# Designing a minibinder against a bacterial decarboxylase/isomerase

The target is a bacterial 5-oxopent-3-ene-1,2,5-tricarboxylate decarboxylase/2-hydroxyhepta-2,4-diene-1,7-dioate isomerase.

Target sequence: MTEYRRILLDGAVVEVTRDGDELYAPDGRSVKLDGAVHLPPCEPSKIIAVHLNHRSRVEEFQARLPAAPTYFHKPTSALNAHGGAVVRPEGCRWLNYEGEVAIVIGRTCRNIAPDEAGDHIRGYTIANDYGLHDFRDTDAGSMLRVKGSDTLCPLGPGLVTDWDFRGRTLTTRVNGEVKQRGSTDEMEWDMHYLVADIARTITLHPGDVLLSGTPANSRPVQPGDVVEVEVDGLGVLRNHIVSGPKGIRSDVGAQPTESEEVRSTALGGDWEFRGIRPPRR

Starting binder sequence: MSKYEEFLKEVSKYVNPSIVDSLDLSEVFKEGLDGDELAEKIAEALKAGELSEEEFEKELEEIAEELKKAGVPEQVVKIYKLLIKRKVKELLE

Backbone model:
Amino acid sequence: MTEYRRILLDGAVVEVTRDGDELYAPDGRSVKLDGAVHLPPCEPSKIIAVHLNHRSRVEEFQARLPAAPTYFHKPTSALNAHGGAVVRPEGCRWLNYEGEVAIVIGRTCRNIAPDEAGDHIRGYTIANDYGLHDFRDTDAGSMLRVKGSDTLCPLGPGLVTDWDFRGRTLTTRVNGEVKQRGSTDEMEWDMHYLVADIARTITLHPGDVLLSGTPANSRPVQPGDVVEVEVDGLGVLRNHIVSGPKGIRSDVGAQPTESEEVRSTALGGDWEFRGIRPPRR
Amino acid sequence: MSKYEEFLKEVSKYVNPSIVDSLDLSEVFKEGLDGDELAEKIAEALKAGELSEEEFEKELEEIAEELKKAGVPEQVVKIYKLLIKRKVKELLE
């Protein structure tokens, strides 16, 4: 099992290996893990995410599980790194975290069986599949602004090879408090199934990223919050929420909304209580 | 292009551009924290023996603390320090 990170070292992006608190460049230089500037651990041409895959999330919405997975796309312009800021534009209020395990493709993959998927996977990392639900009404099911706005796809801190995705715990914390806790064993479709299913019609290239789903208790965050996603054997992906003071231009396009659909999606199982205060603007 | 805009363009090579768009560093750069001008002064002082490598590192840490007080995200502060070090190294070669 090897952990790779991409860092800014002496003004250049370098892929390094981690050993404890040290990061080693191929040329023999070492730097401390603390203080290192991270980039995303891979350079995807596409980022594809599954909708409902964790049993606890399905139960939270009292949803009927579809017969097969459904997906949405996060543009690569949404990519963000460990330690990066996640921007909630002024005028928006329904930005949610979603801790997920991410699959990183290592070899071109098209039309394969699930039991072949392991040969095409380079390794795994952590993602936070942020949703800006203020645009849920206007995206008309595409999820393009909701999931694909800038900064809303942190990946990191590193890429771990030869990691077994079975039996792993995922924990999301906001300001140190546990908000999500789930297991990779609760997925309805495992990570090999997802690779094979997507690859039936969409060629997957080295570096491409698949997000495997989030457990229950995705909830809104606000500027000043620190969000950490921990996955057993993958480390901790940490980001902080900042305000985007330029907001959403009012002279073009759809505006943020706070419909019943937005609130019910953002508050999940807590929606039925009606007493939950909306996040501060 | 102003020196402020040039710095932000360089930073955006390493972070999501919207992180940069959330910052207003105009007041900070009015106080002489322009990266190229600072790097030139530091390189001249190092060449002349008027500044040690230890004193350079300490000065960068002081600047980093001022940027943090001004509300600059830690990631961007770290990138600023690395860009200054890179430019100083280039000027010494």

All structures and binding outcomes here come from computation, and none has been measured.

## 1. Candidate I79E

Each candidate is compared with the reference, the best design so far, which is initially the starting binder. I79, in the binder's sixth helix, rests against target L8 and V37. How does I79E affect binding?

Prediction: Negative, and strongly so. The candidate has no reliable modelled placement on the target and is dropped. Glutamate probably pays a high price for shedding water beside hydrophobic residues that cannot offset its charge.

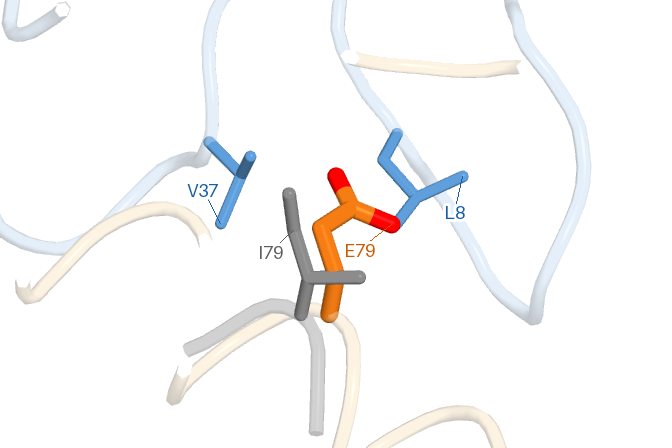
Mutation I79E beside target L8 and V37, with the old side chain gray, the new one orange and target residues blue. Here and below, any dashes link polar atoms that lie close in one sampled model; the discussion ignores those that don't recur across predictions.

## 2. Candidate V28I

V28, in the binder's third helix, has no lasting contact with the target. Does V28I leave the target bound more firmly than the reference does?

Prediction: No, about as firmly. I28 also stays off the target. Elsewhere, binder P73 meets target A85 and binder Q75 hydrogen-bonds to the target's H38 backbone, while binder R86 loses its hydrogen bond to target G11. These shifts bring no evident net gain, and V28 stays.

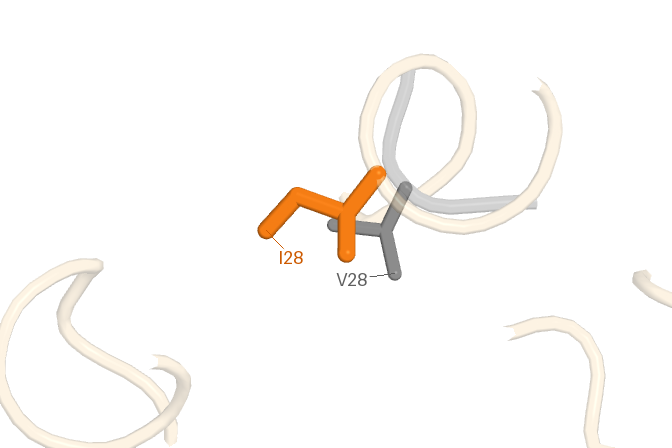
Mutation V28I, with no target residue near enough to be drawn.

## 3. Candidate K78R

K78, in the binder's sixth helix, lies against target V37. How would K78R change the interaction?

Prediction: It likely wouldn't change it. Arginine keeps the V37 contact and reaches target G35, hydrogen-bonding to its backbone. The new bond may merely replace one with water, and the mutation is not kept.

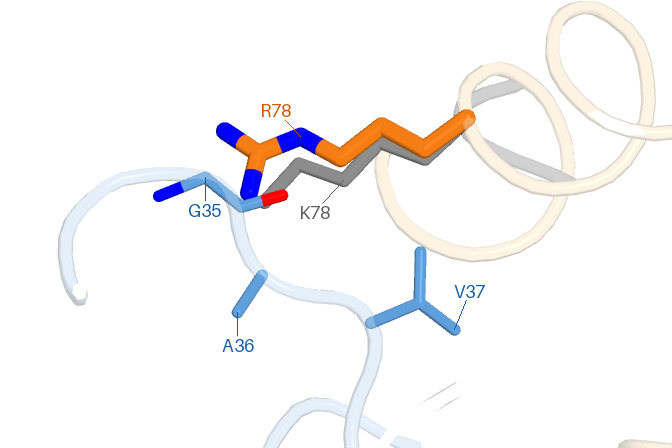
Mutation K78R near target G35, A36 and V37.

## 4. Candidate D21Y

D21, in the binder's second helix, only grazes target K246. What is the effect of D21Y on binding?

Prediction: Negative, by a wide margin. No dependable bound arrangement emerges, and D21 stays. So faint a contact hardly explains the loss, though trading a negative charge for a bulky ring may remove a useful attraction to the lysine.

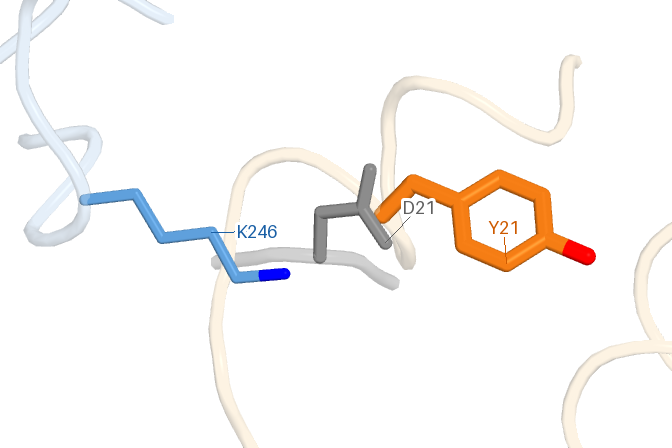
Mutation D21Y next to target K246.

## 5. Candidate N16R

N16, in the loop after the binder's first helix, hydrogen-bonds to the backbone of target S77 and L79 and touches target D150 and T151. Does N16R hold the target more firmly than the reference?

Prediction: No, far less firmly. The complex becomes uncertain, and the candidate is rejected. Asparagine's short amide can both donate and accept hydrogen bonds. Arginine probably cannot reproduce that fit to the backbone, even with an acidic residue nearby.

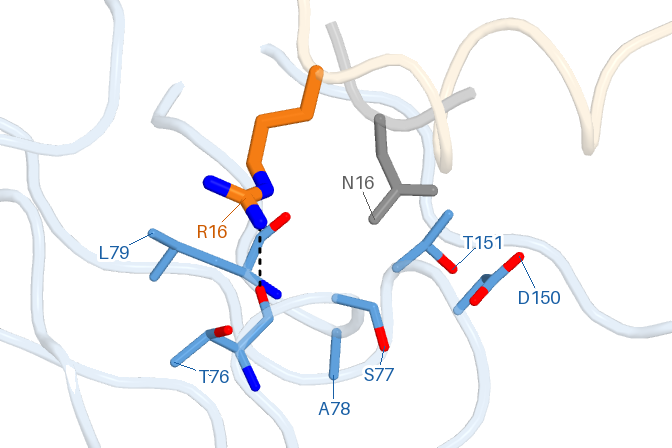
Mutation N16R among target S77, L79, D150 and T151.

## 6. Candidate Q75R

Q75, in the binder's sixth helix, brushes target H38 and the stretch from A81 to A85. What would Q75R do to the interaction?

Prediction: It would weaken it. The binder has no trustworthy modelled position, so Q75 stays. A longer, charged side chain may fit poorly along this stretch, although the light original contacts leave the cause unclear.

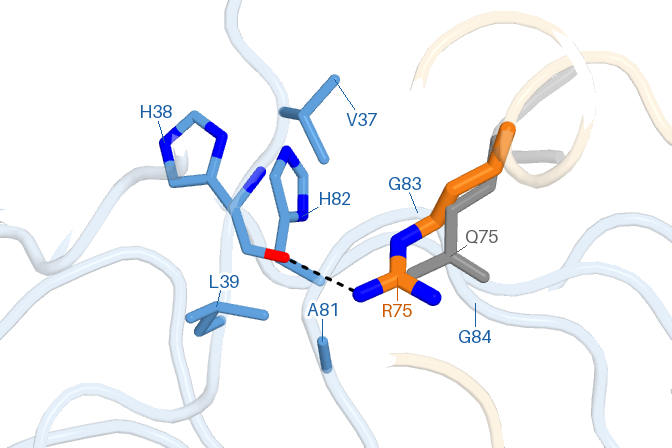
Mutation Q75R near target H38, H82, G83 and G84.

## 7. Candidate L82V

L82, also in the binder's sixth helix, sits against target L8 and V37. What is the effect of L82V on binding?

Prediction: Positive. Valine keeps L8 and gives up V37, while binder L23, D24 and P73 gain contacts with target V242, K246 and A85, respectively. The shorter side chain may let the whole binder settle more closely. This candidate becomes the reference.

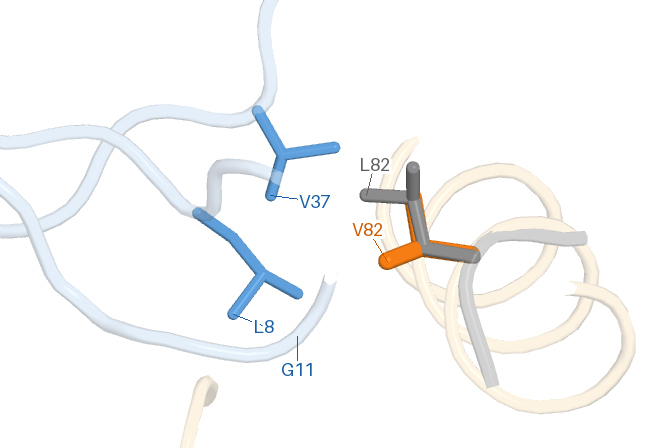
Mutation L82V beside target L8, G11 and V37.

## 8. Candidate L23M

In the new reference, L23 of the binder's second helix touches target V242. Is the target held more firmly with L23M?

Prediction: No, about as firmly. Methionine maintains the V242 contact, though binder D24 parts from target K246. Either hydrophobic side chain seems able to cover the valine, and L23 is retained.

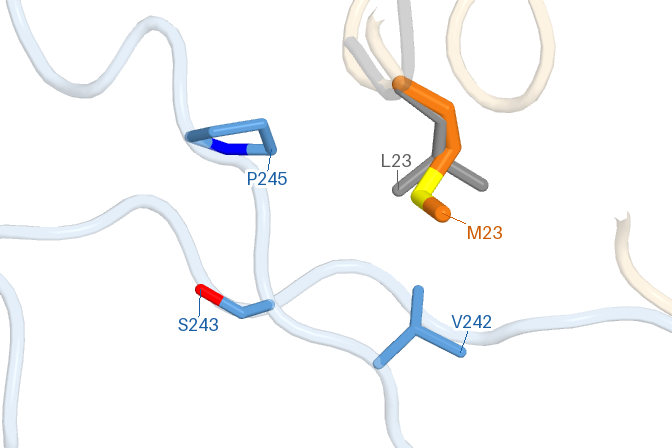
Mutation L23M near target V242, S243 and P245.

## 9. Candidate Q75S

Binder Q75 now lies against target G83 and G84. How would Q75S change the interaction?

Prediction: It would weaken it. Serine scarcely reaches the glycines and is not adopted. Since arginine also fares worse, the site appears to suit a neutral side chain of glutamine's length.

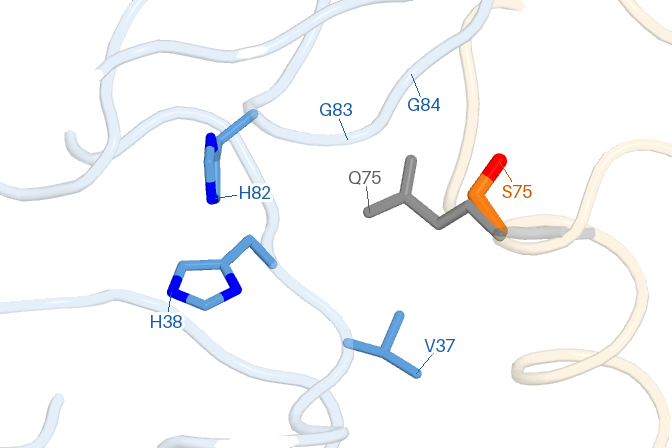
Mutation Q75S near target H38, H82, G83 and G84.

## 10. Candidate I79F

Binder I79 still contacts target L8 and V37. What effect does I79F have on binding?

Prediction: Negative, and heavily so. No convincing bound structure is found, and I79 stays. Together with the glutamate result, this suggests that the site needs isoleucine's compact shape as well as its hydrophobicity.

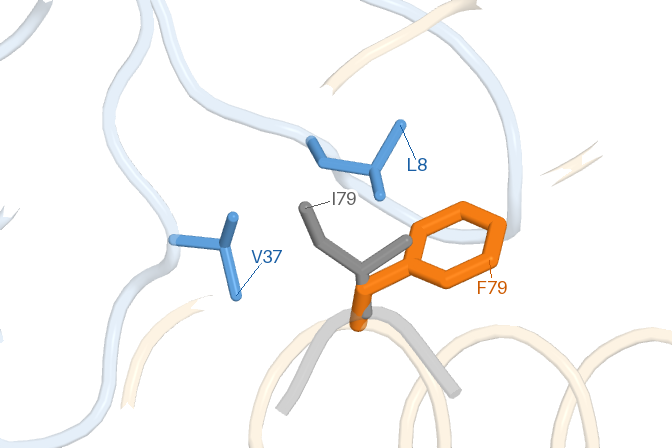
Mutation I79F beside target L8 and V37.

## 11. Candidate K78Q

Binder K78 continues to rest on target V37. Does K78Q give a firmer hold than the reference?

Prediction: No, much the same hold. Glutamine also touches V37, while binder D24 loses contact with target K246. Lysine, arginine and glutamine all offer a stretch of methylene groups, which probably matters more here than charge. K78 remains.

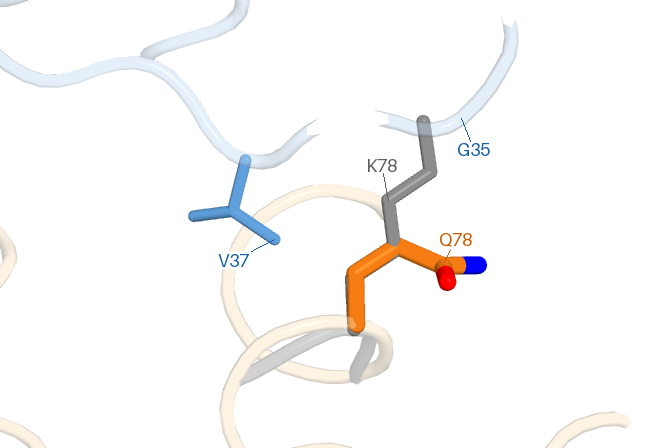
Mutation K78Q near target G35 and V37.

## 12. Candidate I19V

I19, in the binder's second helix, touches target A85 and T151. How would I19V alter the interaction?

Prediction: It would weaken it. Valine keeps only A85. Binder N16 gains contact with target D150, but binder L23 leaves target V242, and binder D21 and D24 lose their links to target K246. Isoleucine's extra carbon may help seat this helix, and I19 stays.

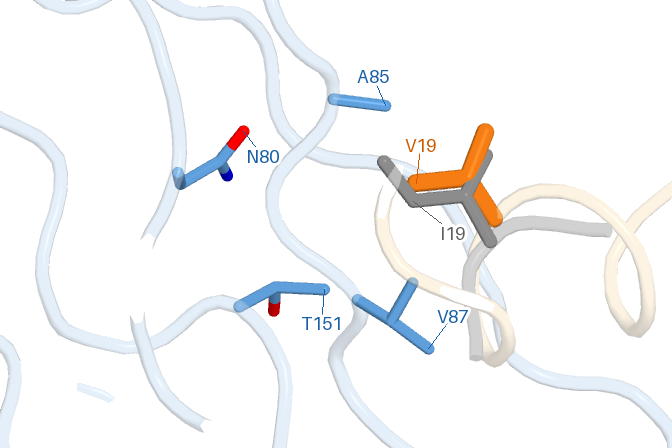
Mutation I19V among target N80, A85, V87 and T151.

## 13. Candidate N16L

Binder N16 hydrogen-bonds to the backbone of target S77 and L79 and touches target T151. How does N16L affect binding?

Prediction: Negative, and sharply so. The candidate cannot be placed reliably and is discarded. Leucine is close to asparagine in size, but its side chain forms no hydrogen bonds. With arginine also failing, both short reach and polarity seem necessary.

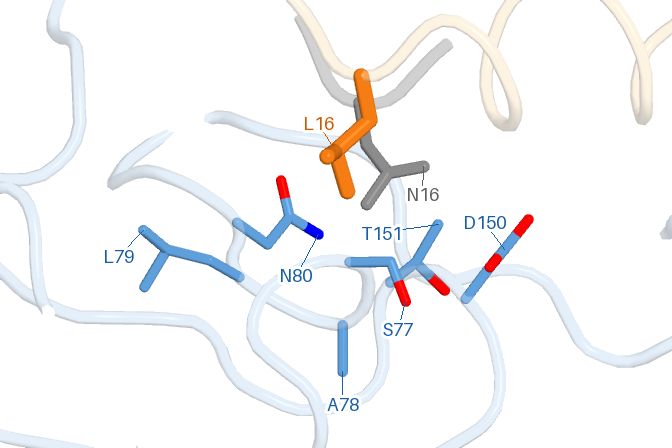
Mutation N16L among target S77, L79, D150 and T151.

## 14. Candidate D21Q

Binder D21 now hydrogen-bonds through its backbone to target K246. Does D21Q leave the target more firmly bound?

Prediction: No, less firmly. Glutamine hardly meets K246, and binder L23, D24 and P73 all lose their target contacts. Like tyrosine, it removes the negative charge near the lysine, a plausible shared cause. D21 is retained.

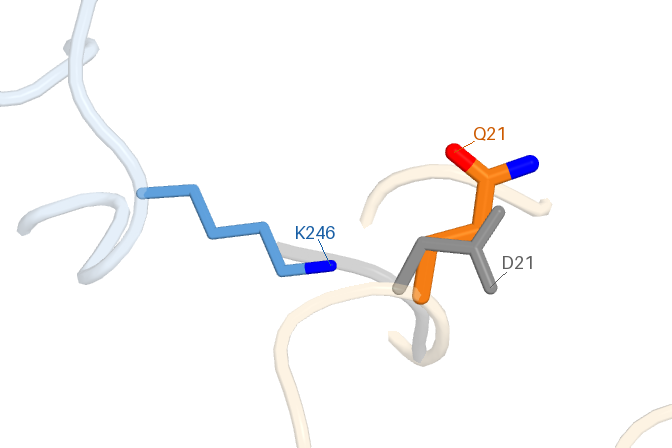
Mutation D21Q next to target K246.

## 15. Candidate V82F

Binder V82 touches target L8. How would V82F change the interaction?

Prediction: It would weaken it. The ring reaches target D10 and G11 as well as L8, but binder I79 loses L8 and binder D21 loses its backbone hydrogen bond to target K246. Extra bulk probably displaces the binder, consistent with valine also outperforming leucine. V82 stays.

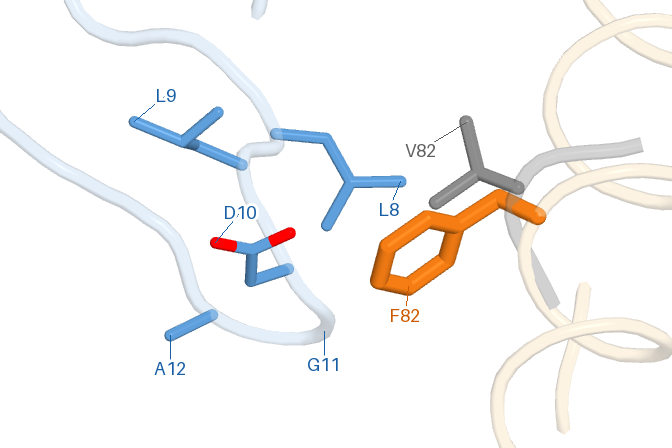
Mutation V82F beside target L8, D10 and G11.

## 16. Candidate S22Q

S22, in the binder's second helix, touches target V87. What is the effect of S22Q on binding?

Prediction: Positive. Glutamine keeps the V87 contact. Binder S18 loses a hydrogen bond to target D150, binder I19 leaves target A85, and binder D21 exchanges its backbone hydrogen bond to target K246 for a salt bridge. The contacts do not clearly explain the gain, though the longer side chain may cover V87 better. This candidate becomes the reference.

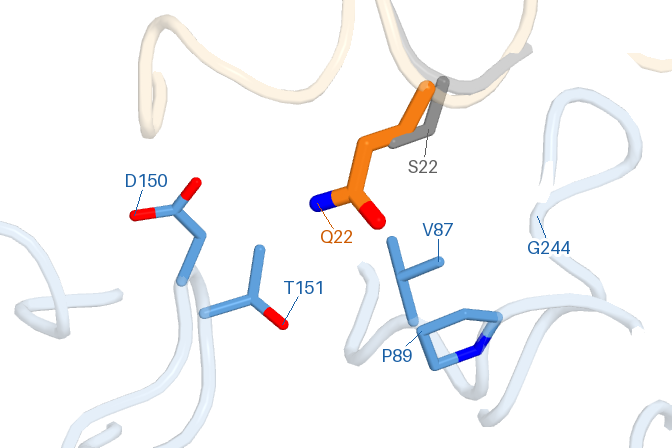
Mutation S22Q near target V87, P89, T151 and G244.

## The resulting design

The best design carries L82V and S22Q. It is predicted to bind far better than the starting binder, and its interface is modelled with confidence.

Final sequence: MSKYEEFLKEVSKYVNPSIVDQLDLSEVFKEGLDGDELAEKIAEALKAGELSEEEFEKELEEIAEELKKAGVPEQVVKIYKVLIKRKVKELLE

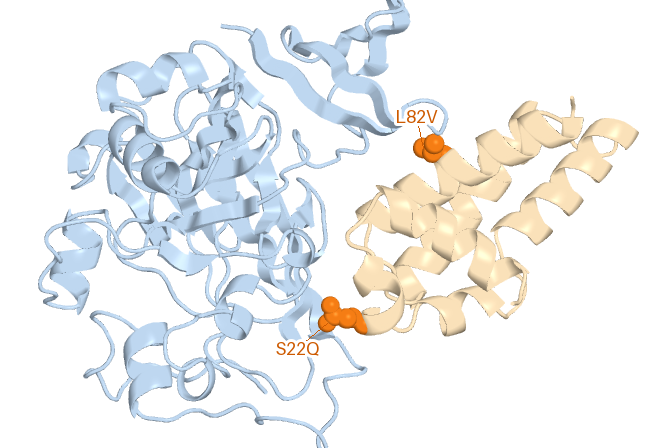
The whole final complex, with the target pale blue, the binder pale orange and the side chains changed by L82V and S22Q as orange spheres.

## What this target wants

At the target's hydrophobic L8 and V37, the predictions favor compact, branched side chains: binder I79 and V82. Charge or an aromatic ring at 79 is best avoided, as is extra bulk at 82. Binder Y14 also covers target L8 and V13 and hydrogen-bonds to the G11 backbone, but no alternative is tested there.

At the polar sites, the predictions favor binder N16 against the backbone of target S77 and L79, and binder Q75, which in the final model hydrogen-bonds to the backbone of target H38 and H82. Arginine suits neither position, and neither leucine at 16 nor serine at 75 is a good substitute.

Along the binder's second helix, they favor isoleucine over valine at 19 beside target T151, an acidic D21 facing target K246, and glutamine over serine at 22 against target V87. Position 23 accepts leucine or methionine against target V242, and position 78 accepts lysine, arginine or glutamine against target V37.